Client: The target is a SAM-dependent methyltransferase from Gammaproteobacteria.

Target sequence: MELRCNLLASLLDDLDEERKLTVFDAGSATPETVEFFSNYKCRLHFSDLFSREALGCLEGELTEAELLNHFQELLSFPTSTSFDVCLLWDVLNYLNEPALNAFTKVLSRYLNSDTRIHGFATLKPSTPFPNQVFSLVKINTLKLKTRSAAQFPYYLHSQLTLNNTLSGMKVGKATLLANGLLEISFNKIPDH

Starting minibinder: MSDRLPIKLPVDLFKGGSAILSFLLPRRKGKKPRRLLVTVEKDKKTKKATFKVYDVPADADEDEAIATQKPIREETLDEDGEFVLESE

A model of the two together, with the target as the first chain:
């Protein structure tokens, strides 16, 4: 299935092709995404936050400190790392509110004011799209492929919930797509 | 238990000639996180690509690791070749 993503295109269309890009992809590597970014001088980081290792422990009740430690280990990058592009896919829908807060608090340490941050949410229980692998085929086009069955909770977050829960970043623009996904860009909140 | 499929990287995906790919490894109990770094360098004359794999601490400086460590795997493939990174 292909999905047109005009918001993503607007985030990526002014990237300097001569500048080395540092990219965070919350999922697994796919040939399409690797090929797309291979047209840039790039460094791609794949963390596979959709794995049982990443999501399985979140079904229990974890303290704030335990959640921060969990995400610090999953987002363990060199301290000088600063991402130019972050592709979150629908990872936020696998995180309850405490986990969402902890994840974004940790991720925000690697963001700058120019970081292009993109993801999805599902607004309604009747139109969730769980278990999808997203691949970037062209600047405005994603491919969706159903992954092998993963049975993790899937949380619907309104824009208001996101704005009240995210740490170090906030919702920028949002566009409702024809398939019922909400396409979202995010902005880094400056440190004080 | 690993359900991950092997990562397959045909040489012809790398139109720009070079890339660095970083993959977070599954944690072993009681151990700090690690990454595989895969560097790809394509020779524009021969169209061959050299793939190198490094196993490093997840927070290691990538350029320093590549400069100072021996790769755990190194392959040079023709333009119609395919590099396969297998899960353990």
């Amino acid at each position: 299935m292909e999905l047109r993503c005009n918001l993503l295109a607007s985030l990526l269309d002014d990237l300097d092709e001569e500048r080395k890009l540092t990219v965070f992809d919350a999922g697994s590597a796919t040939p399409e995404t690797v090929e797309f970014f291979s047209n840039y001088k790039c460094r791609l980081h794949f963390s596979d936050l959709f794995s049982r290792e990443a999501l399985g422990c979140l079904e229990g009740e974890l303290t704030e400190a335990e959640l921060l430690n969990h995400f610090q280990e999953l987002l363990s990058f060199p301290t000088s790392t600063s991402f130019d592009v972050c592709l979150l896919w629908d990872v936020l829908n696998y995180l309850n509110e405490p986990a969402l807060n902890a994840f974004t608090k940790v991720l925000s340490r690697y963001l700058n004011s120019d970081t292009r941050i993109h993801g999805f949410a599902t607004l309604k229980p009747s139109t969730p799209f769980p278990n999808q692998v997203f691949s970037l085929v062209k600047i405005n086009t994603l491919k969706l492929k159903t992954r092998s069955a993963a049975q993790f909770p899937y949380y619907l977050h309104s824009q208001l919930t996101l704005n009240n829960t995210l740490s170090g970043m906030k919702v920028g623009k949002a566009t409702l797509l024809a398939n019922g996904l909400l396409e979202i860009s995010f902005n880094k909140i400056p440190d004080h | 238990m690993s359900d991950r499929l092997p990562i397959k990287l045909p040489v012809d995906l790398f139109k720009g000639g070079s890339a660095i790919l970083s993959f977070l490894l599954p944690r072993r109990k009681g151990k700090k996180p690690r990454r595989l770094l895969v560097t790809v360098e394509k020779d524009k004359k021969t169209k061959k690509a050299t793939f190198k794999v490094y196993d490093v601490p997840a927070d290691a400086d990538e350029d320093e690791a590549i400069a100072t460590q021996k790769p755990i795997r190194e392959e040079t493939l023709d333009e119609d070749g395919e590099f396969v990174l297998e899960s353990e």

Consultant: All the structures and outcomes here are computed predictions about the interface, not measurements.

Client: Should I expect Arg27→Lys with Pro33→Asn in the binder to leave binding intact, or change it?

Consultant: Change it for the worse, by prediction. Lys27 keeps the loop's salt bridge to target Glu73, and Asn33 adds hydrogen bonds to target Glu73 and Ser76, but binder Leu24 leaves target Ser47. Losing proline's rigidity may outweigh the new bonds. The start remains the running best.

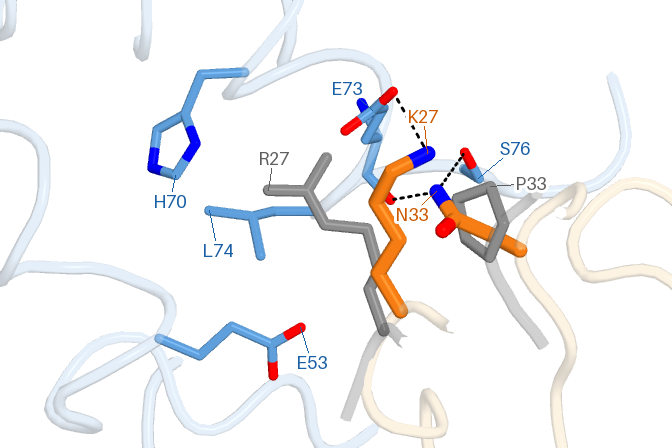
Arg27→Lys and Pro33→Asn near target Glu53, Glu73 and Ser76, with old side chains gray, new ones orange and target residues blue. Only one of the repeated predictions is pictured each time, with dashes for its possible hydrogen bonds; a bond that most other predictions lack is treated as absent in the text.

Client: Verdict on Phe23→Glu with Arg27→His?

Consultant: Detrimental, as modelled. Phe23, on the binder strand that pairs with the target, lies against target Ala29 and Phe46. Glutamate keeps only Phe46 and brings charge to a nonpolar patch, a plausible cost. His27 also gives up the salt bridge to target Glu73.

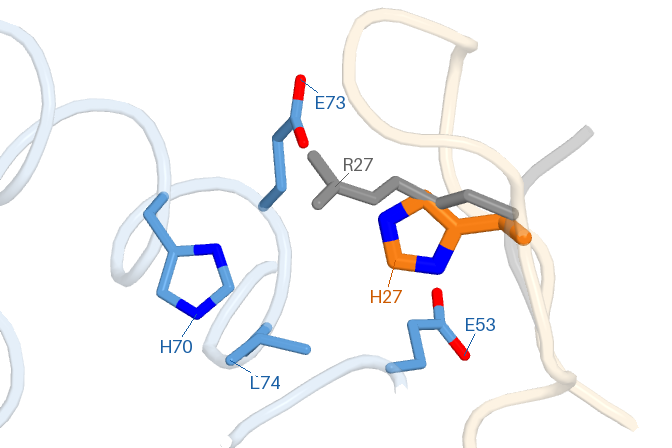
Arg27→His beside target Glu53, Glu73 and Leu74.

Client: Would you expect Leu21→Tyr with Ala58→Ile to loosen the binder's hold?

Consultant: Yes, the predicted hold loosens greatly. On the pairing strand, Tyr21 adds target Val34 to leucine's contact with Leu44, while loop residue Ile58 reaches target Leu74. But binder Leu13 and Phe14 lose target Pro31 and Val34 respectively, so the added bulk may displace existing packing.

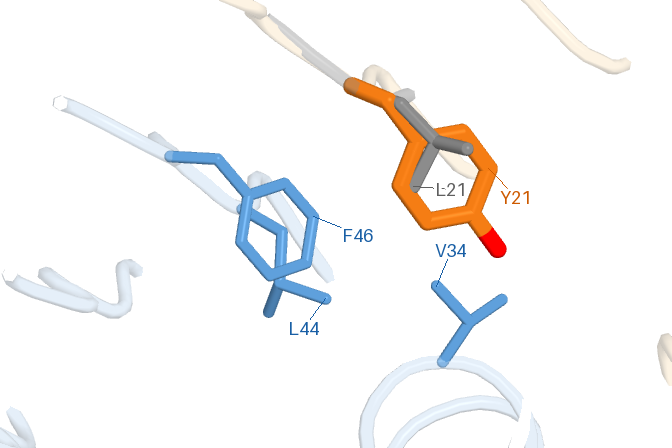
Leu21→Tyr among target Val34, Leu44 and Phe46.

Client: Would Leu21→Trp with Asp59→Ser tighten or loosen the grip?

Consultant: Loosen it considerably, the prediction says. Trp21 also reaches target Val34, but binder Gly16 loses its backbone hydrogen bond to target Ser38. Position 59 only grazes the target with either side chain, so I suspect the large ring fits poorly.

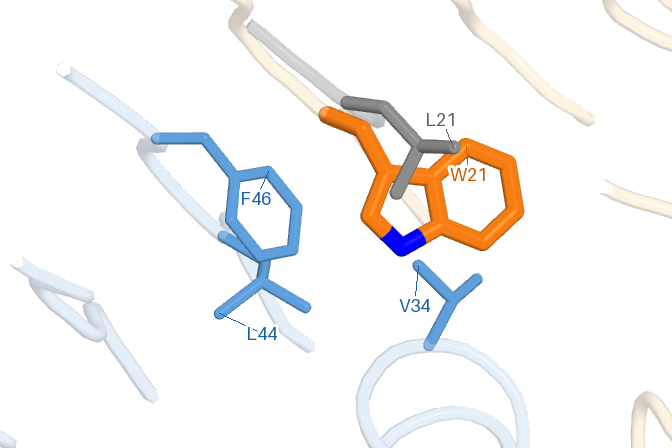
Leu21→Trp with target Val34, Leu44 and Phe46.

Client: Would the Arg27→Pro, Tyr54→Phe variant bind weaker than the running best, or stronger?

Consultant: Probably neither; they are predicted roughly equal. Pro27 trades the salt bridge with target Glu73 for contact with Glu53, suggesting that bridge is dispensable. Binder position 54 has no lasting target contact either way. Neither change is kept.

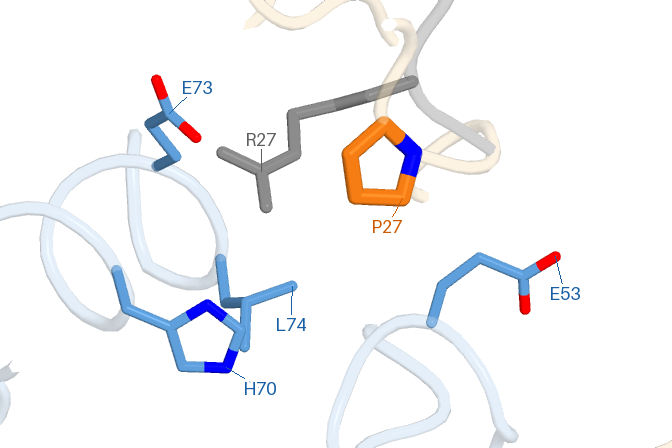
Arg27→Pro near target Glu53 and Glu73.

Client: Suppose someone swaps in Leu21→Lys and Arg27→Lys. Is that an upgrade?

Consultant: No, a large predicted downgrade. Lys27 again preserves the bridge to target Glu73. Lys21 still touches target Leu44, but puts a charge against that greasy side chain, which is the likelier problem. Binder Gly16 also loses its bond to target Ser38.

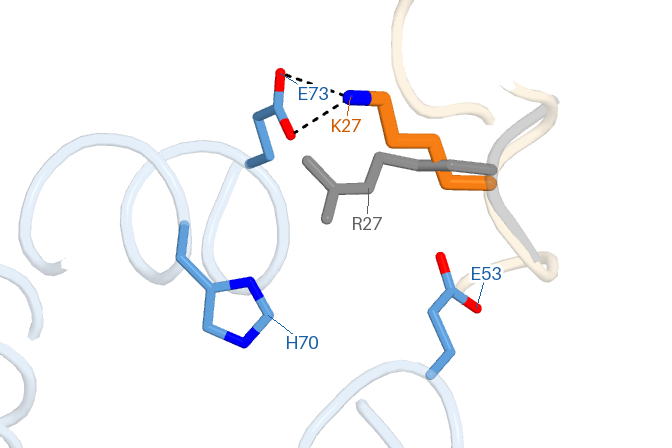
Arg27→Lys facing target Glu53, His70 and Glu73.

Client: Should I expect Ser22→Lys with Phe23→Leu to change binding?

Consultant: Yes, much for the worse in the model. Lys22 retains the backbone pairing with target Leu44 and Phe46 but loses serine's hydrogen bond to His45. The smaller Leu23 no longer reaches target Ala29. Either could be responsible.

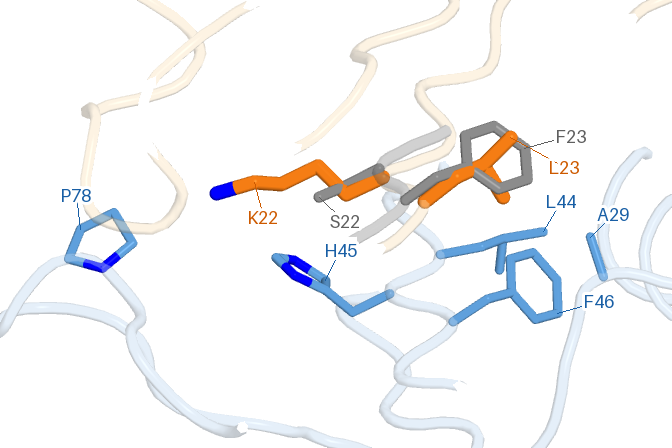
Ser22→Lys and Phe23→Leu opposite target Ala29, Leu44, His45 and Phe46.

Client: What is the verdict on Pro26→Gly with Ala58→Val?

Consultant: Strongly detrimental, by prediction. Val58 touches target Ser76 just as alanine does, and position 26 still only brushes target Glu53. Yet binder Arg27 and Pro33 both stop packing against target Glu73. Glycine may slacken their loop, or branched valine may crowd it.

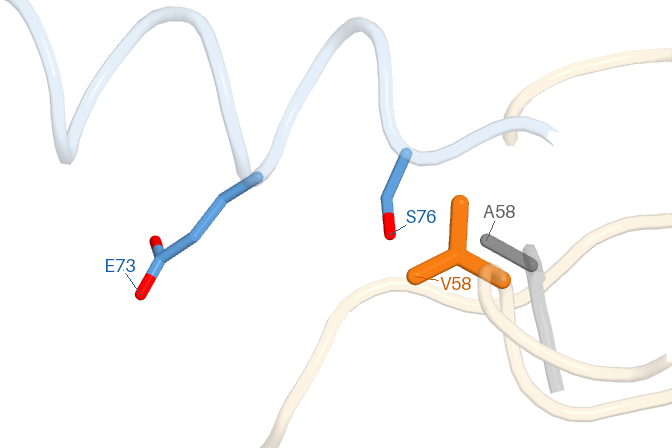
Ala58→Val near target Glu73 and Ser76.

Client: Would Leu21→Tyr with Leu25→Tyr loosen the hold?

Consultant: Yes, it is expected to loosen. Tyr21 again spans target Val34 and Leu44, while position 25 stays off the target. The contacts don't explain the loss, though a nonpolar site that fits leucine closely would account for the results with tyrosine, tryptophan and lysine.

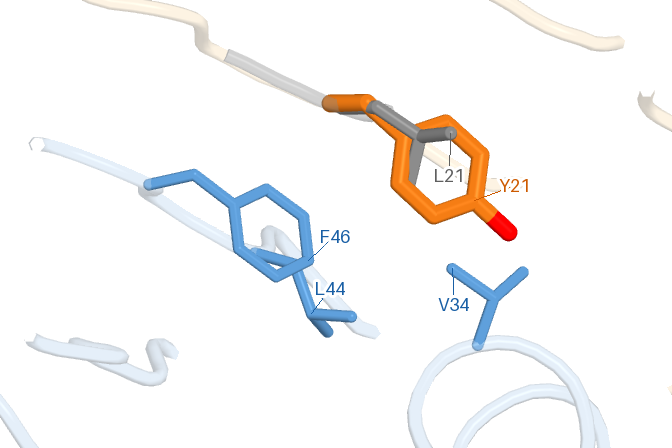
Leu21→Tyr against target Val34, Leu44 and Phe46.

Client: Do Phe14→Arg and Pro26→Ser tighten or loosen the grip?

Consultant: Neither, most likely, according to the model. Arg14 leaves target Val34 for a salt bridge with Glu35 and a backbone bond with Ser38. Its loop neighbor Leu13 loses its target contacts, so gains and losses seem to cancel. Ser26 stays marginal, and the running best stands.

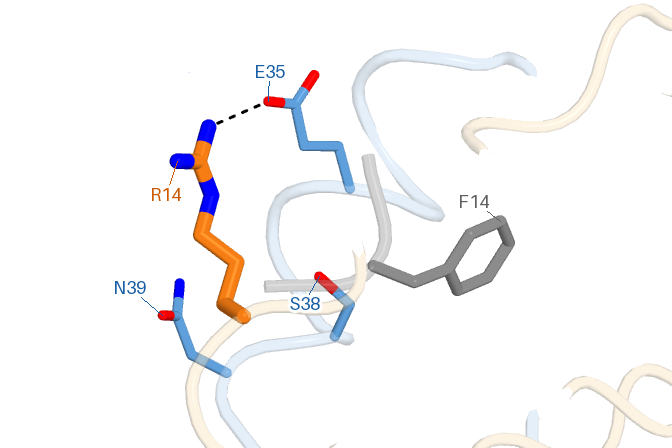
Phe14→Arg by target Glu35, Ser38 and Asn39, with the old binder laid onto the new pose.

Client: Would the Leu13→Phe, Leu21→Lys variant bind weaker or stronger?

Consultant: Much weaker, as computed. Phe13 keeps leucine's contacts with target Pro31, Glu35 and Ser38, but the binder shifts, losing links to target Val34 and Ser76 among others. Lys21 again sits against target Leu44 and may be the cause, so phenylalanine can't be judged alone.

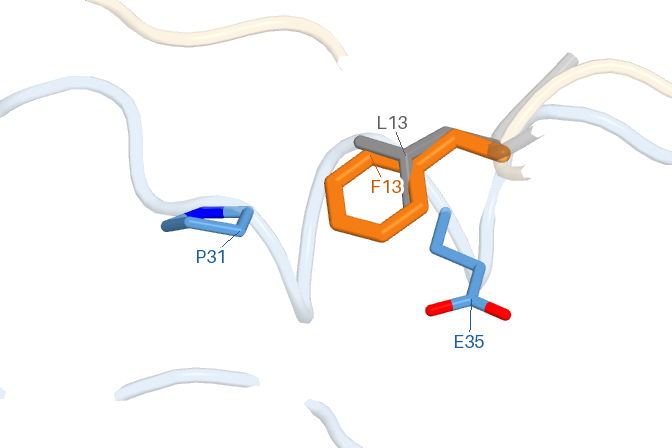
Leu13→Phe beside target Pro31 and Glu35.

Client: Suppose we take Leu24→Thr and Glu62→Asn. An upgrade?

Consultant: No, a predicted downgrade. Thr24 keeps the strand's backbone bond to target Phe46 but falls short of Leu74. On the binder's helix, Asn62 forfeits glutamate's salt bridge to target Arg43 and hydrogen bond to His45. Both losses could matter.

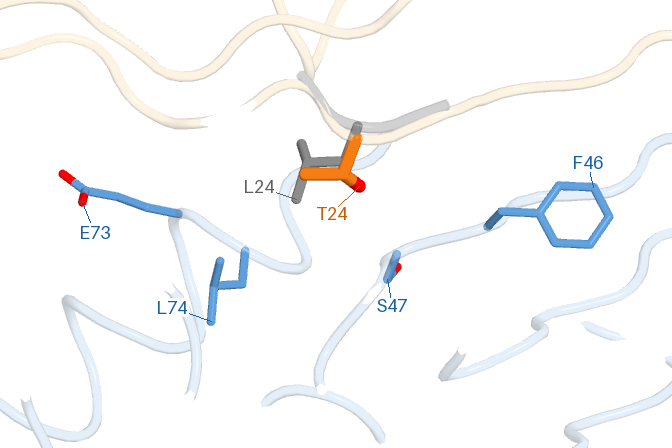
Leu24→Thr near target Phe46, Ser47 and Leu74.

Client: Should Ile20→Phe with Ser22→Arg leave binding intact?

Consultant: No, predicted binding becomes far worse. Phe20 keeps isoleucine's contacts with target Cys42, Arg43 and Leu44. Arg22 stretches to target Ser76 and Phe77, while binder Leu24 loses target Leu74 and binder Arg35 loses Phe77. As with lysine, a long, positive side chain may be a poor fit at 22.

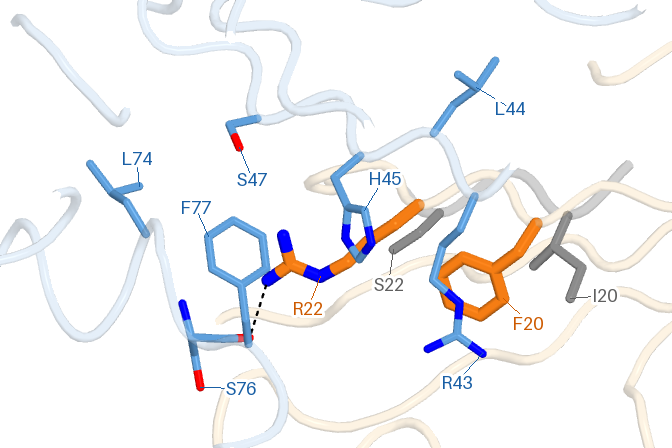
Ser22→Arg and Ile20→Phe along target Arg43, Leu44, His45 and Phe77.

Client: Your verdict on Arg4→Phe with Leu24→Val?

Consultant: Detrimental in the prediction. Phe4 rests against target Ser28 and Asp48 but cannot form arginine's salt bridge with Asp48. Val24, like threonine, misses target Leu74, hinting that short, branched side chains leave this space underfilled.

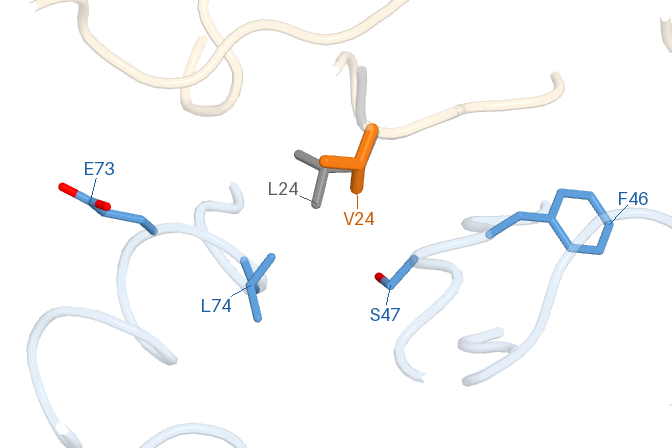
Leu24→Val near target Phe46, Ser47 and Leu74.

Client: Would you expect Leu13→Ile with Ala19→Val to loosen the hold?

Consultant: No, the modelled hold tightens. Ile13 adds target Val34 to the contacts with Pro31 and Glu35. On the pairing strand, Ala19 hardly meets target Cys42, whereas Val19 settles against it and Ser38. These modest nonpolar changes probably improve the fit, though I can't divide the credit. Both carry forward into the new running best.

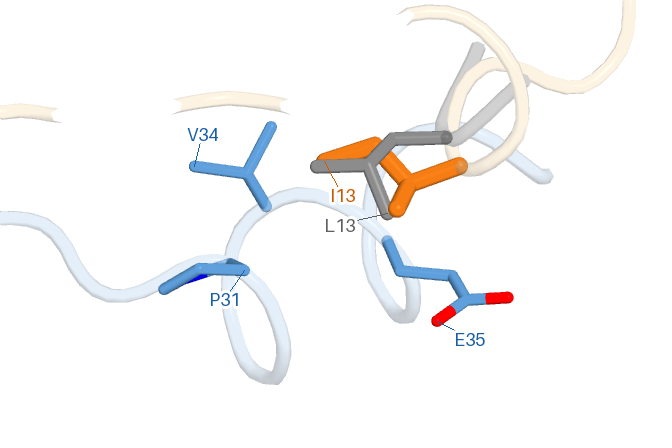
Leu13→Ile against target Pro31, Val34 and Glu35.

Client: On that design, would Asp3→Gly with Ala58→Pro tighten or loosen the grip?

Consultant: Loosen it, by prediction. Gly3 drops a faint contact with target Arg52, and Pro58 still touches target Ser76. Elsewhere, binder Leu24 loses target Ser47 and binder Arg27 loses target Glu53. Perhaps position 58 needs to stay small, as isoleucine and valine also suggest. Neither change stays.

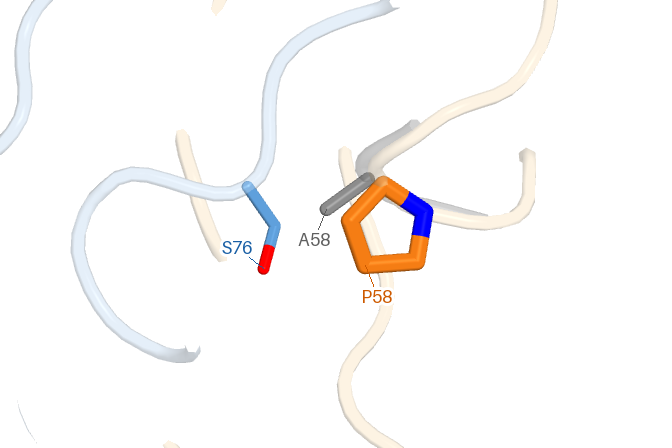
Ala58→Pro next to target Ser76.

Client: Would the Asp3→Pro, Leu24→Tyr variant bind weaker than the running best, or stronger?

Consultant: Stronger, the model suggests. Tyr24 keeps the backbone bond to target Phe46 and the contact with Ser47. It gives up target Leu74 but packs against His45 and Phe77, and hydrogen-bonds to His45 as binder Ser22 stops doing so. Filling this space thus seems to matter more than touching Leu74. Pro3 has no stable target contact, so tyrosine is the likelier contributor, though it isn't tested alone. Both changes are kept.

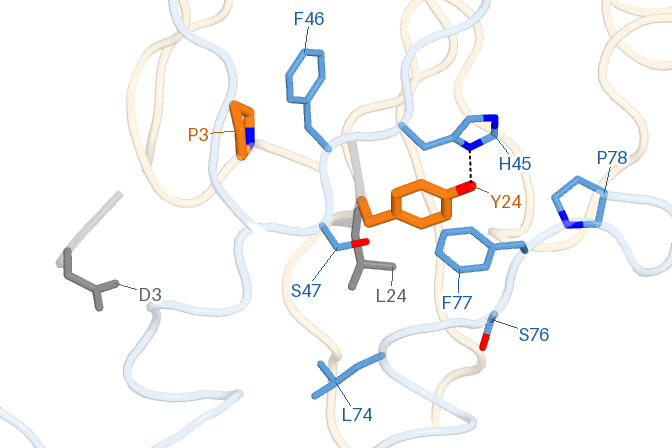
Leu24→Tyr and Asp3→Pro, shown with target His45, Phe46, Ser47 and Phe77.

Client: Which design is best overall?

Consultant: That one, combining Asp3→Pro, Leu13→Ile, Ala19→Val and Leu24→Tyr. It is predicted to bind far better than the start, with a confidently modelled interface.

Final sequence: MSPRLPIKLPVDIFKGGSVILSFYLPRRKGKKPRRLLVTVEKDKKTKKATFKVYDVPADADEDEAIATQKPIREETLDEDGEFVLESE

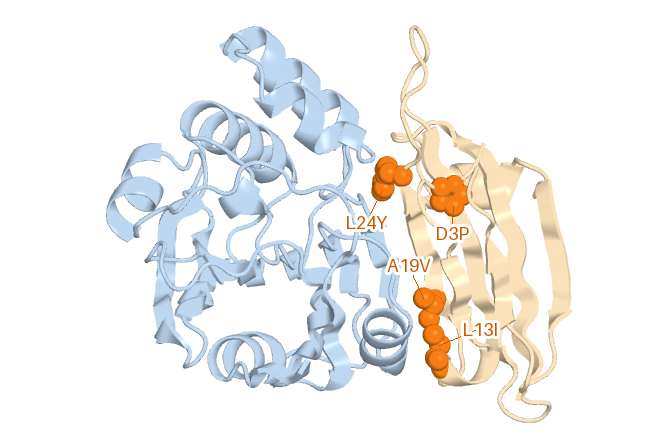
The whole final complex, with the target pale blue, the binder pale orange and side chains that differ from the start as orange spheres.

Client: So what does this target want from a binder?

Consultant: The predictions favor a strand whose positions 20, 22 and 24 pair through the backbone with target Cys42, Leu44 and Phe46. Along it, they prefer valine at 19, leucine at 21 against target Leu44, small serine at 22, phenylalanine at 23 over target Ala29 and Phe46, and tyrosine at 24 by target His45 and Phe77. Beside the strand, isoleucine at 13 suits the target helix at Pro31, Val34 and Glu35.

Around that core, the favored design has binder Glu62 and Asp63 facing target Arg43, and binder Arg4 and Arg27 facing acidic patches, although positions 14 and 27 appear to allow alternatives.

The predictions discourage aromatic or positive residues at 21, long positive ones at 22, glutamate or leucine at 23, short branched ones at 24, and enlarging Ala58. Because every change comes paired with another, these preferences are inferences. Extra contacts alone are a poor guide, since a new side chain often gains them while its neighbors lose theirs.